# Fitting a minibinder to a strand edge on GDP-mannose pyrophosphatase

An exposed strand edge poses a mixed chemical problem: its backbone needs hydrogen-bond partners, while the side chains around it range from greasy to charged. The target here, a GDP-mannose pyrophosphatase from Phycisphaerae, offered such an edge to a 68-residue minibinder. All structures were computed models of the pair, and all outcomes were predicted from them rather than measured.

Target sequence: MEMAANCNADGRRVLFKGAKFDFVELSIPAPGGATLRRQYVQHPGAVIILPILEGPEPMVVLIRNRRHAISADLFELPAGTLERGEEPLKCAARELREETGLTAATISPLGWFYTSPGLSDEKMWAFVARGLTQVGQALEPDEQLTVHPTPATRALSMIQSGELVDAKSMLTLMWAARLGLIPA

Starting binder: MKKYKYKFSSDKDALYYLKMIYKNNDGEKAIKLILSVLYSHAKTKFSSKKEREKYVKKILKELEKELQ

Predicted starting complex, target first:
């Protein structure tokens, strides 16, 4: 077995260093002097943003994003990974602008969740953005995004029809609907 | 300025979004952004430049009417 020679300060071993996240192994003492080994993706954290275009028939701003791991495009809410030392609220404003060209008068926390703790330690903070202003567009190189402003009721029906299958987006939309932030 | 692709499920959705742009930007900037978004959407519907121009004129006329 070829393992990285170095461990993190907390006893984690980097098995493969990725561009945005690492694949690591945690060694855990177990009863009887044994050692448990758990592999997972170590993630810097992420945000997801529900941009609401207010009015009598509110819209949400979805994107269509190419997901190479599954060789498919998915409808998603705007989302992105924290940069080093970046606060989640600042990241939310940055990612909203970068992925949709929008700024918001308010960005308010909805909550946070673990995306898949059996696979990674990724923590995701969810935000609601209101008072939207189109200020232009900034797109990172290599992104394959289409912006899809969509009536909120239609976005929720896309969950039922199977058109929207991205878990973090489904959760955030349904969470907002349960709280009465968008019409069901 | 980077540009995104925009796609709307209906003309009604497009008009709703374009009205937001109009209300939240000054006149000259608003027109530039509206055209950028609308042409992007038109490119997803039509491969012909002639058809795109016809569509854009149609939506702009309807937008003007709704901004009354």
């Amino acid at each position: 077995m070829e393992m990285a020679a170095n461990c993190n300060a907390d006893g984690r071993r980097v098995l493969f260093k990725g561009a945005k996240f690492d694949f690591v192994e945690l060694s855990i003492p177990a009863p009887g002097g044994a050692t448990l080994r758990r592999q997972y993706v170590q993630h810097p954290g992420a945000v997801i943003i529900l941009p609401i275009l207010e009015g009598p028939e509110p819209m949400v701003v979805l994107i269509r994003n190419r997901r190479h791991a599954i060789s498919a495009d998915l409808f998603e809410l705007p989302a992105g990974t924290l940069e080093r030392g970046e606060e989640p609220l600042k990241c939310a404003a940055r990612e909203l602008r970068e992925e949709t060209g929008l700024t918001a008068a308010t960005i308010s926390p909805l909550g946070w969740f673990y995306t898949s703790p059996g696979l990674s330690d990724e923590k995701m903070w969810a935000f609601v953005a209101r008072g939207l202003t189109q200020v232009g567009q900034a797109l990172e190189p290599d992104e394959q995004l289409t912006v899809h402003p969509t009536p909120a009721t239609r976005a929720l029906s896309m969950i039922q029809s199977g058109e929207l299958v991205d878990a973090k987006s489904m959760l955030t939309l349904m969470w907002a609907a349960r709280l009465g932030l968008i019409p069901a | 300025m980077k540009k995104y692709k925009y796609k709307f499920s209906s003309d009604k959705d497009a008009l709703y979004y374009l009205k937001m742009i109009y209300k939240n930007n000054d006149g000259e900037k608003a027109i530039k952004l509206i055209l950028s978004v609308l042409y992007s959407h038109a490119k997803t519907k039509f491969s012909s430049k002639k058809e795109r121009e016809k569509y854009v004129k149609k939506i702009l006329k309807e937008l003007e009417k709704e901004l009354q």

Initially, binder residues K5 to K7 formed a short strand paired with the backbone of target V147. The binder's first helix lay across target L53, M59, T133 and Q134, and its N-terminal loop reached target E99 and T100. Each step modified the parent sequence, meaning the best design so far.

## Step 1

K to L at position 3, with F to Y at position 8, was predicted to diminish binding sharply, and no reliable pose emerged. Both sites flanked the binder's strand: K3 had only grazed the target, whereas F8 had rested on target P149. The added hydroxyl was therefore the likelier culprit, though it was not tested alone.

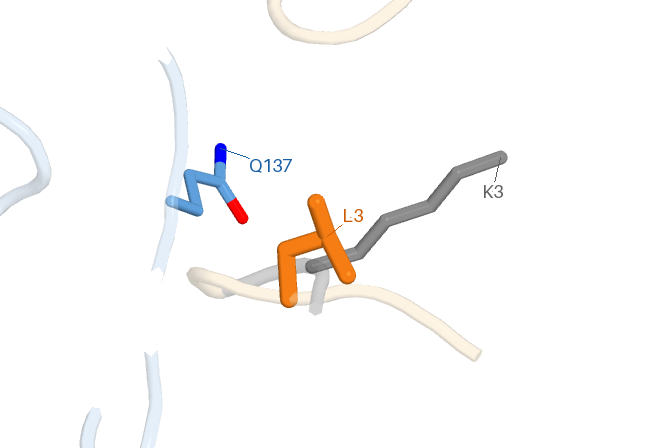
K to L at position 3, overlaid on the earlier pose near target Q137, with the old side chain gray, the new one orange and target residues blue. These views use one predicted model apiece and draw its polar contacts as dashes; the text counts only contacts that most of the models share.

## Step 2

Y to V at position 17 and S to L at position 36 proved far inferior by the score, leaving the binder's placement uncertain. In the first helix, Y17 had hydrogen-bonded to target Q134 and touched P149, a span that valine probably could not cover. S36, in the second helix, had made no lasting contact.

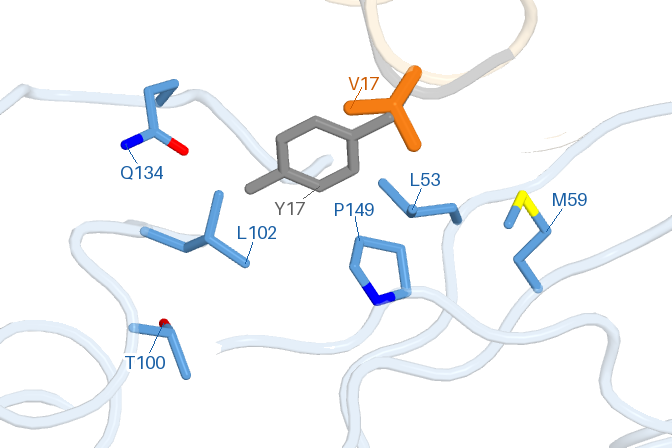
Y to V at position 17, with target L53, Q134 and P149.

## Step 3

Y to Q at position 4, alongside L to V at position 33, was expected to reduce affinity. Y4 had hydrogen-bonded to the backbone of target R97, E98 and A138. Glutamine kept only the E98 bond of these and covered less surface, while V33 still touched target Q134. A flexible amide may have offered too little nonpolar packing.

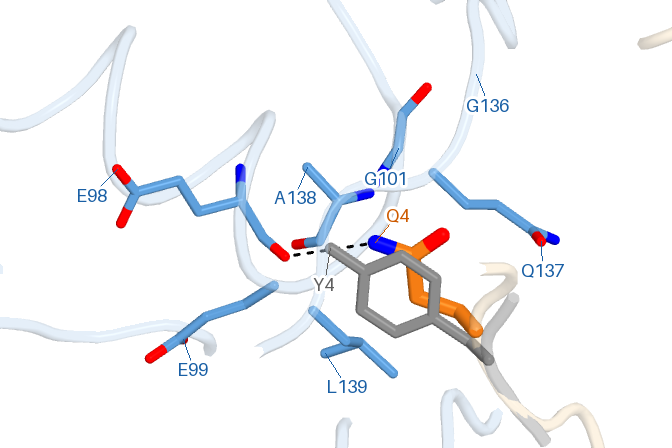
Y to Q at position 4, among target E98, E99, Q137 and A138.

## Step 4

Combining N to L at position 24 with K to Y at position 29 greatly diminished predicted binding and gave no trustworthy complex. Leucine could not reproduce the hydrogen bond from N24 to the backbone of target L132, and tyrosine added bulk where K29 had merely brushed target V135. Either could have contributed.

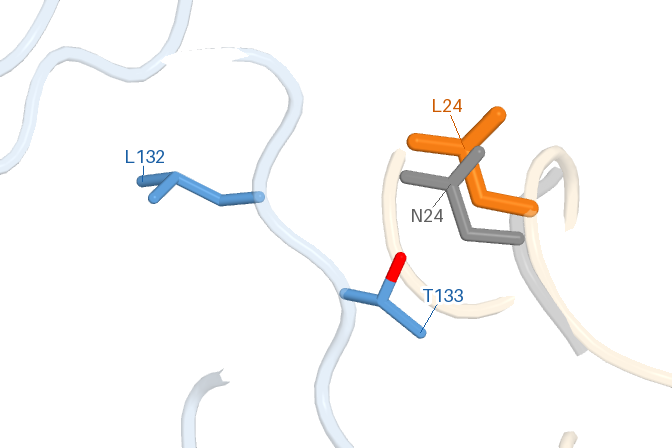
N to L at position 24, overlaid on the earlier pose beside target L132 and T133.

## Step 5

This variant carried M to I at position 1, K to E at position 5, Y to L at position 6 and M to S at position 20. Expected affinity fell steeply, and the pose was unresolved. Leucine could not make Y6's hydrogen bonds to target T100, Q134 and Q137, and serine probably left a gap where M20 had met target L53 and T133.

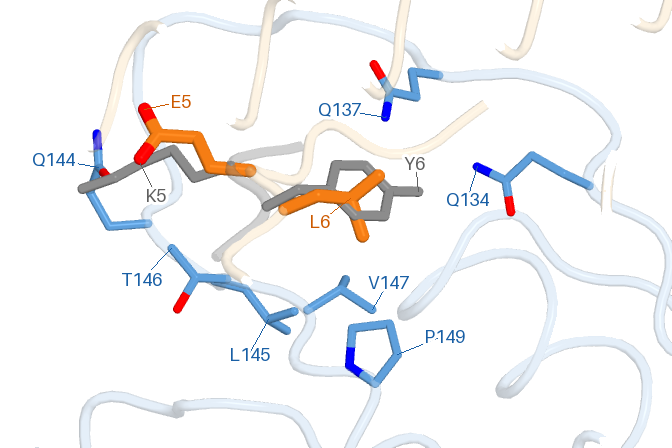
Y to L at position 6 and K to E at position 5, near target Q134, T146 and V147.

## Step 6

On its own, Y to L at position 17 was far inferior by the score. With no dependable pose after a single substitution, hydrophobicity alone appeared insufficient here. The site seemed to need tyrosine's ring against target P149, its hydroxyl at Q134, or both.

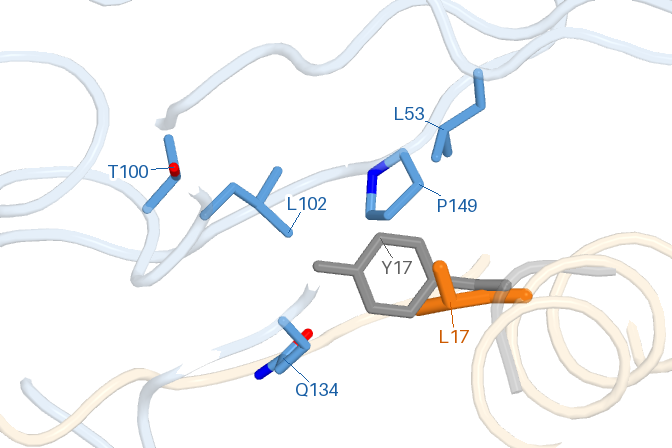
Y to L at position 17, with target L102, Q134 and P149.

## Step 7

Y to R at position 4, Y to F at position 6, D to Q at position 13 and I to L at position 21 were together expected to reduce affinity severely. No convincing complex formed. Arginine put a charge in Y4's closely packed site, but D13 had also touched target M59 and P151, and both Y6 and I21 had met target Q134, so the cause stayed ambiguous.

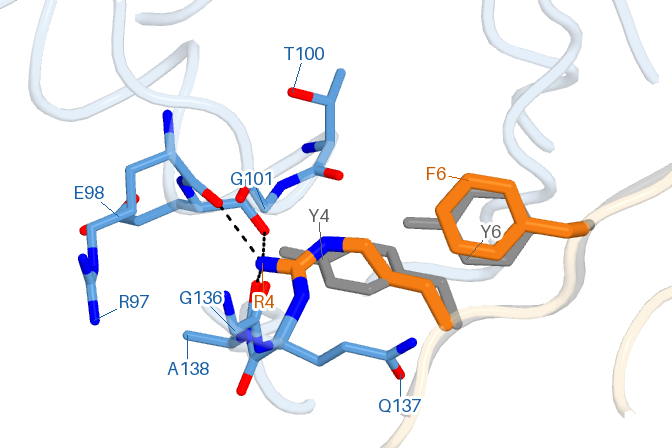
Y to R at position 4 and Y to F at position 6, near target E98, T100 and Q137.

## Step 8

Y to L at position 4, made alone, was predicted to boost binding greatly and entered the parent sequence. Leucine gave up tyrosine's hydrogen bonds, kept contact with target E99, T100, Q137 and V147, and newly reached L145. A compact aliphatic group apparently suited this recess better. Buried polar groups must first shed water, so their hydrogen bonds do not always bring a net gain.

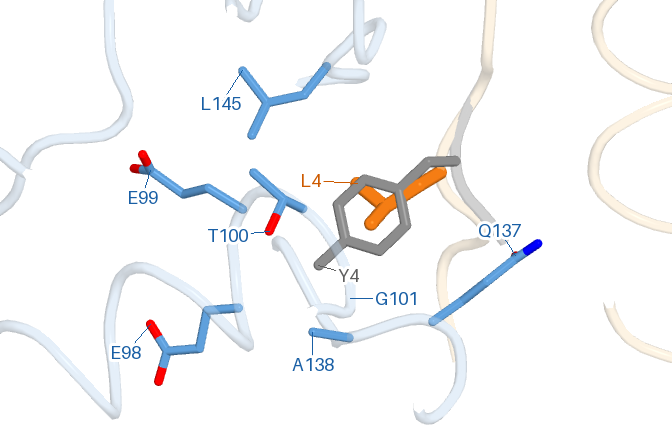
Y to L at position 4, among target E99, T100, Q137 and L145.

## Step 9

L to K at position 4, paired with K to D at position 7, strongly reduced expected affinity. K4 retained only target Q137, losing E99, T100, L145 and V147, whereas D7 preserved the strand pairing. The lost packing suggested that position 4 needed a nonpolar side chain despite the nearby glutamates.

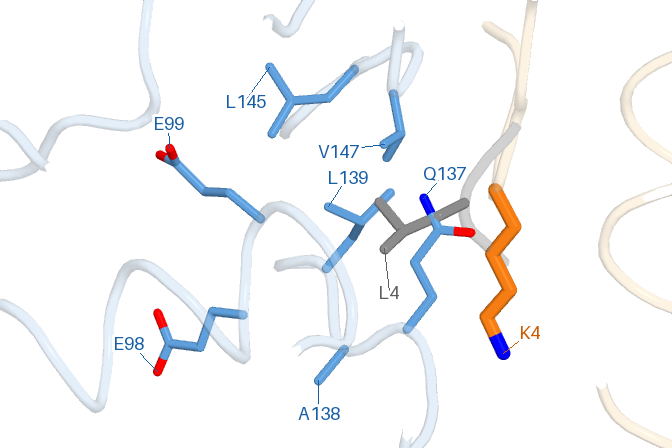
L to K at position 4, with target E99, Q137, L145 and V147.

## Step 10

With K to L at position 7 and Y to W at position 17, the design was far inferior by the score and could not be placed reliably. K7 had leaned on target H148. Tryptophan was the stronger suspect, being bulkier than tyrosine and lacking its hydroxyl for target Q134.

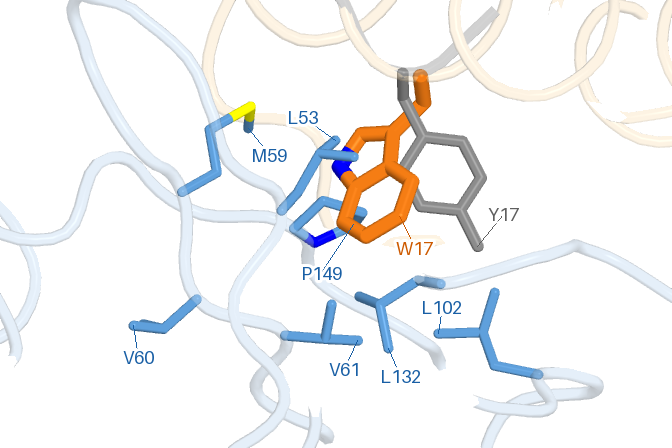
Y to W at position 17, overlaid on the earlier pose near target L53, M59 and P149.

## Step 11

K to S at position 7 and N to T at position 24 were expected to enhance affinity, and both were carried forward. S7 kept the strand pairing and hydrogen-bonded to target H148 through both backbone and side chain, while binder S9 also gained a bond to H148. A small hydroxyl group plausibly suited the histidine better than a long lysine. T24 lost the bond to target L132 but stayed against T133, and binder K2 gained a salt bridge to target E143.

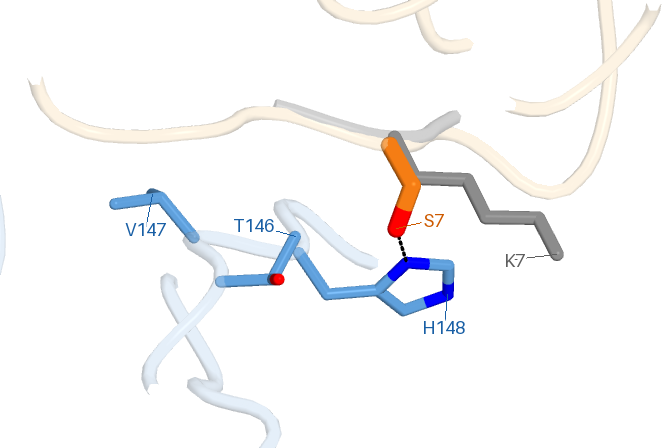
K to S at position 7, beside target T146, V147 and H148.

## Step 12

K to R at position 2 and S to D at position 9 left predicted binding about level, so the parent sequence stood. D9 kept the bond to target H148 and added a salt bridge to R154. R2 gave up the bridge to target E143 and moved to P141, so gain and loss may have cancelled.

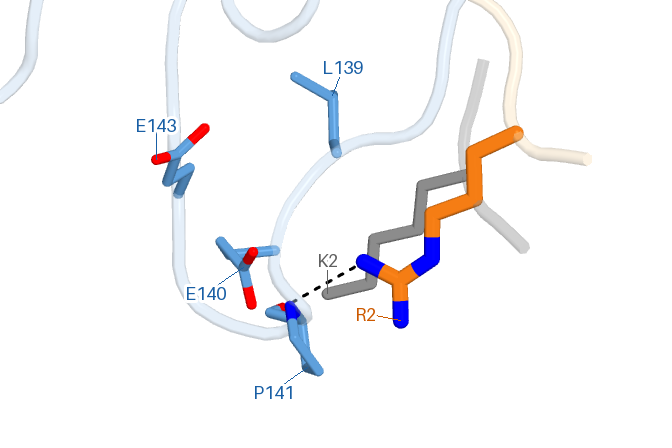
K to R at position 2, near target P141 and E143.

## Step 13

Next came K to P at position 3, K to N at position 5, Y to P at position 16 and L to R at position 33. The result was comparable by the score and was not kept. P3 stayed clear of the target, and N5 preserved the backbone pairing. P16 lost target L53 and E57, perhaps offset by new hydrogen bonds from R33 to the backbone of target Q134 and V135.

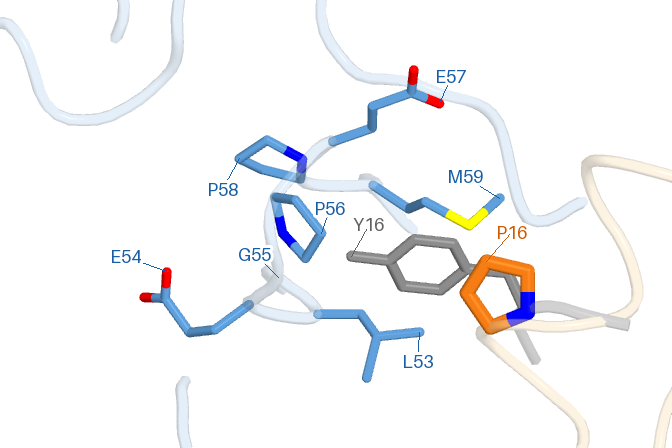
Y to P at position 16, with target L53, E57 and M59.

## Step 14

M to I at position 1, K to R at position 5, D to N at position 13 and Y to K at position 16 were predicted to diminish binding. R5 extended the strand pairing, and K16 formed a salt bridge with target E57 but left L53. Meanwhile, salt bridges from binder positions 13 and 2 to target R154 and E143, respectively, disappeared. The losses may have outweighed the gains.

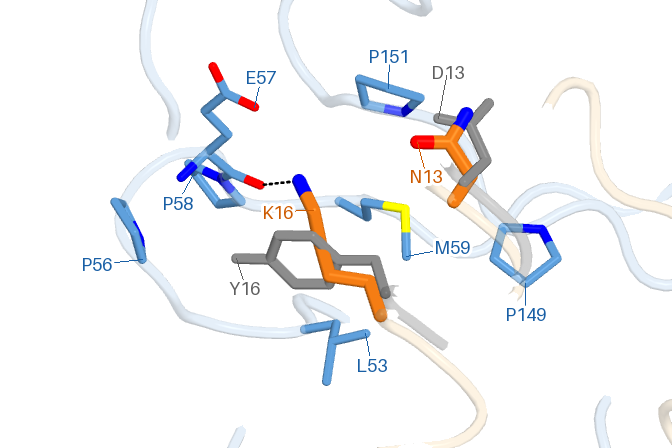
Y to K at position 16 and D to N at position 13, near target E57, M59 and P151.

## Step 15

K to A at position 3, F to I at position 8, T to S at position 24 and N to Y at position 25 brought a large reduction in expected affinity, with no settled pose. Plausible causes included removing F8's ring from target P149 and replacing the small loop amide of N25, which had bonded to the backbone of target Q134.

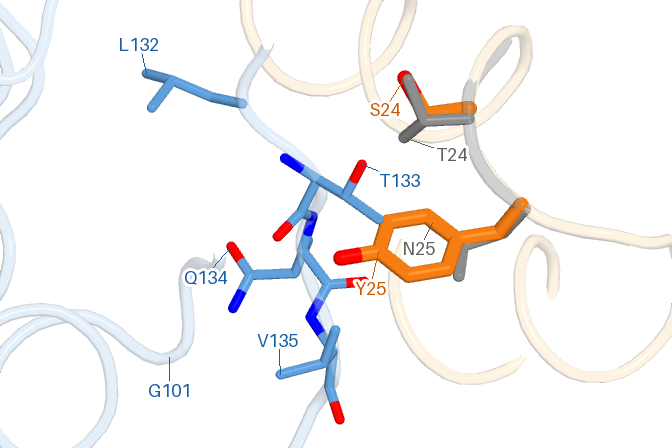
T to S at position 24 and N to Y at position 25, overlaid on the earlier pose near target T133 and Q134.

## Step 16

K to P at position 3 with F to Y at position 8 was far inferior by the score. Y8 still met target P149 and P3 touched L139, but binder L4, D13 and M20 lost contacts with target P141, R154 and T133, respectively. The local contacts did not explain so large a drop. Since P3 had been tolerated in step 13 and Y8 also featured in step 1, suspicion fell on the tyrosine.

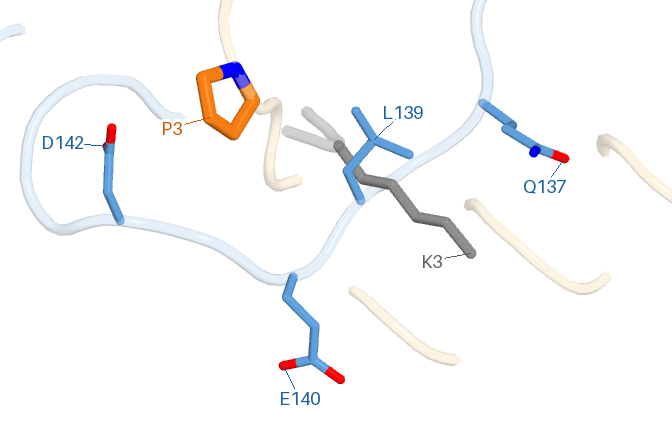
K to P at position 3, near target Q137 and L139.

## Step 17

K to Y at position 5, D to M at position 13, T to Y at position 24 and L to Q at position 33 were predicted to diminish binding heavily. No credible pose remained to inspect. Methionine removed the charge that had paired with target R154, and Y24 may have crowded target T133.

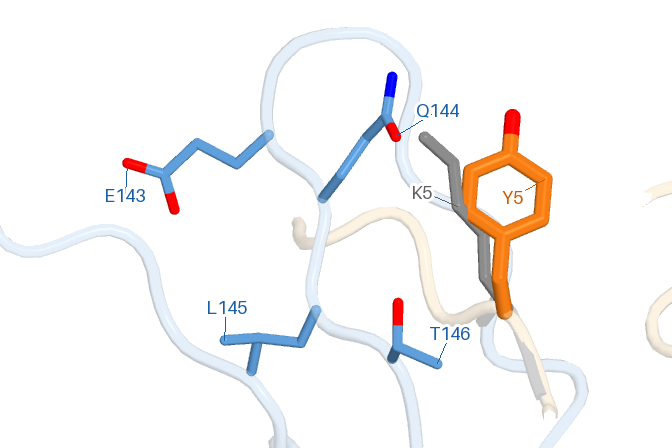
K to Y at position 5, beside target Q144, L145 and T146.

## Step 18

Y to F at position 6, S to D at position 9, Y to R at position 16 and M to F at position 20 were jointly superior by the score and were adopted. F20 kept methionine's contacts and extended to target L102 and L132. D9 and R16 formed salt bridges with target R154 and E57, respectively. F6 stayed on target V147 without tyrosine's hydrogen bonds, and binder K2 lost target E143. Broader hydrophobic coverage and matched charges probably helped, although no substitution could be credited alone.

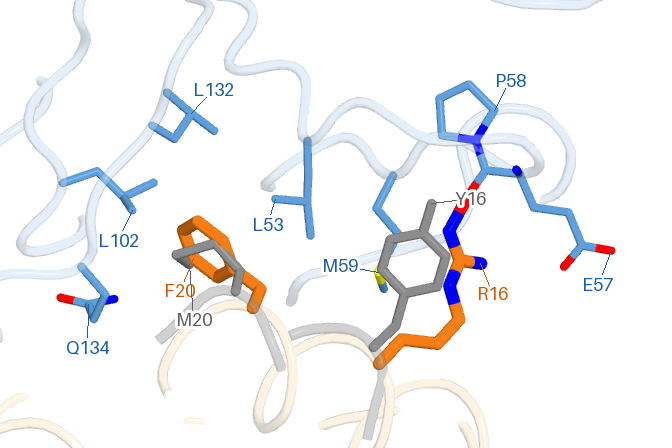
Y to R at position 16 and M to F at position 20, with target L53, E57, L102 and L132.

## What this target wants from a binder

The design from step 18 was the best overall, with a confidently modelled interface and predicted binding far above that of the start. It carried L4, F6, S7, D9, R16, F20 and T24.

Final binder: MKKLKFSFDSDKDALRYLKFIYKTNDGEKAIKLILSVLYSHAKTKFSSKKEREKYVKKILKELEKELQ

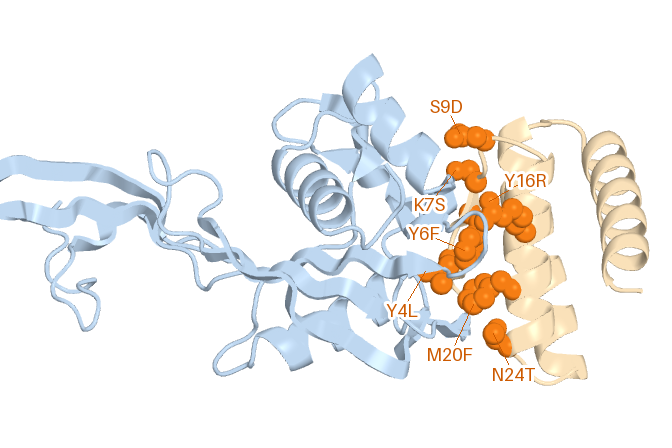
The whole final complex, with the target pale blue, the binder pale orange and side chains that differ from the start as orange spheres.

The predictions favored a short binder strand paired with target V147, preceded by a compact hydrophobe at position 4. Leucine there was the only improvement traced to a single substitution. Along and just beyond the strand, they favored an aromatic ring at position 6, a small hydrogen-bonding residue at 7 for target H148, and phenylalanine at 8 against target P149.

On the first helix, the models preferred tyrosine at position 17, spanning target Q134 and P149, and a large hydrophobe at 20 for the target's leucine patch. At the rim, the best design placed an acid at 9 opposite target R154 and bases at 12 and 16 opposite target E57, though a new salt bridge never guaranteed a gain.

The predictions argued most clearly against replacing Y17. On the weaker evidence of combined substitutions, they also disfavored glutamine or a positive charge at position 4, and changes to binder F8 or D13.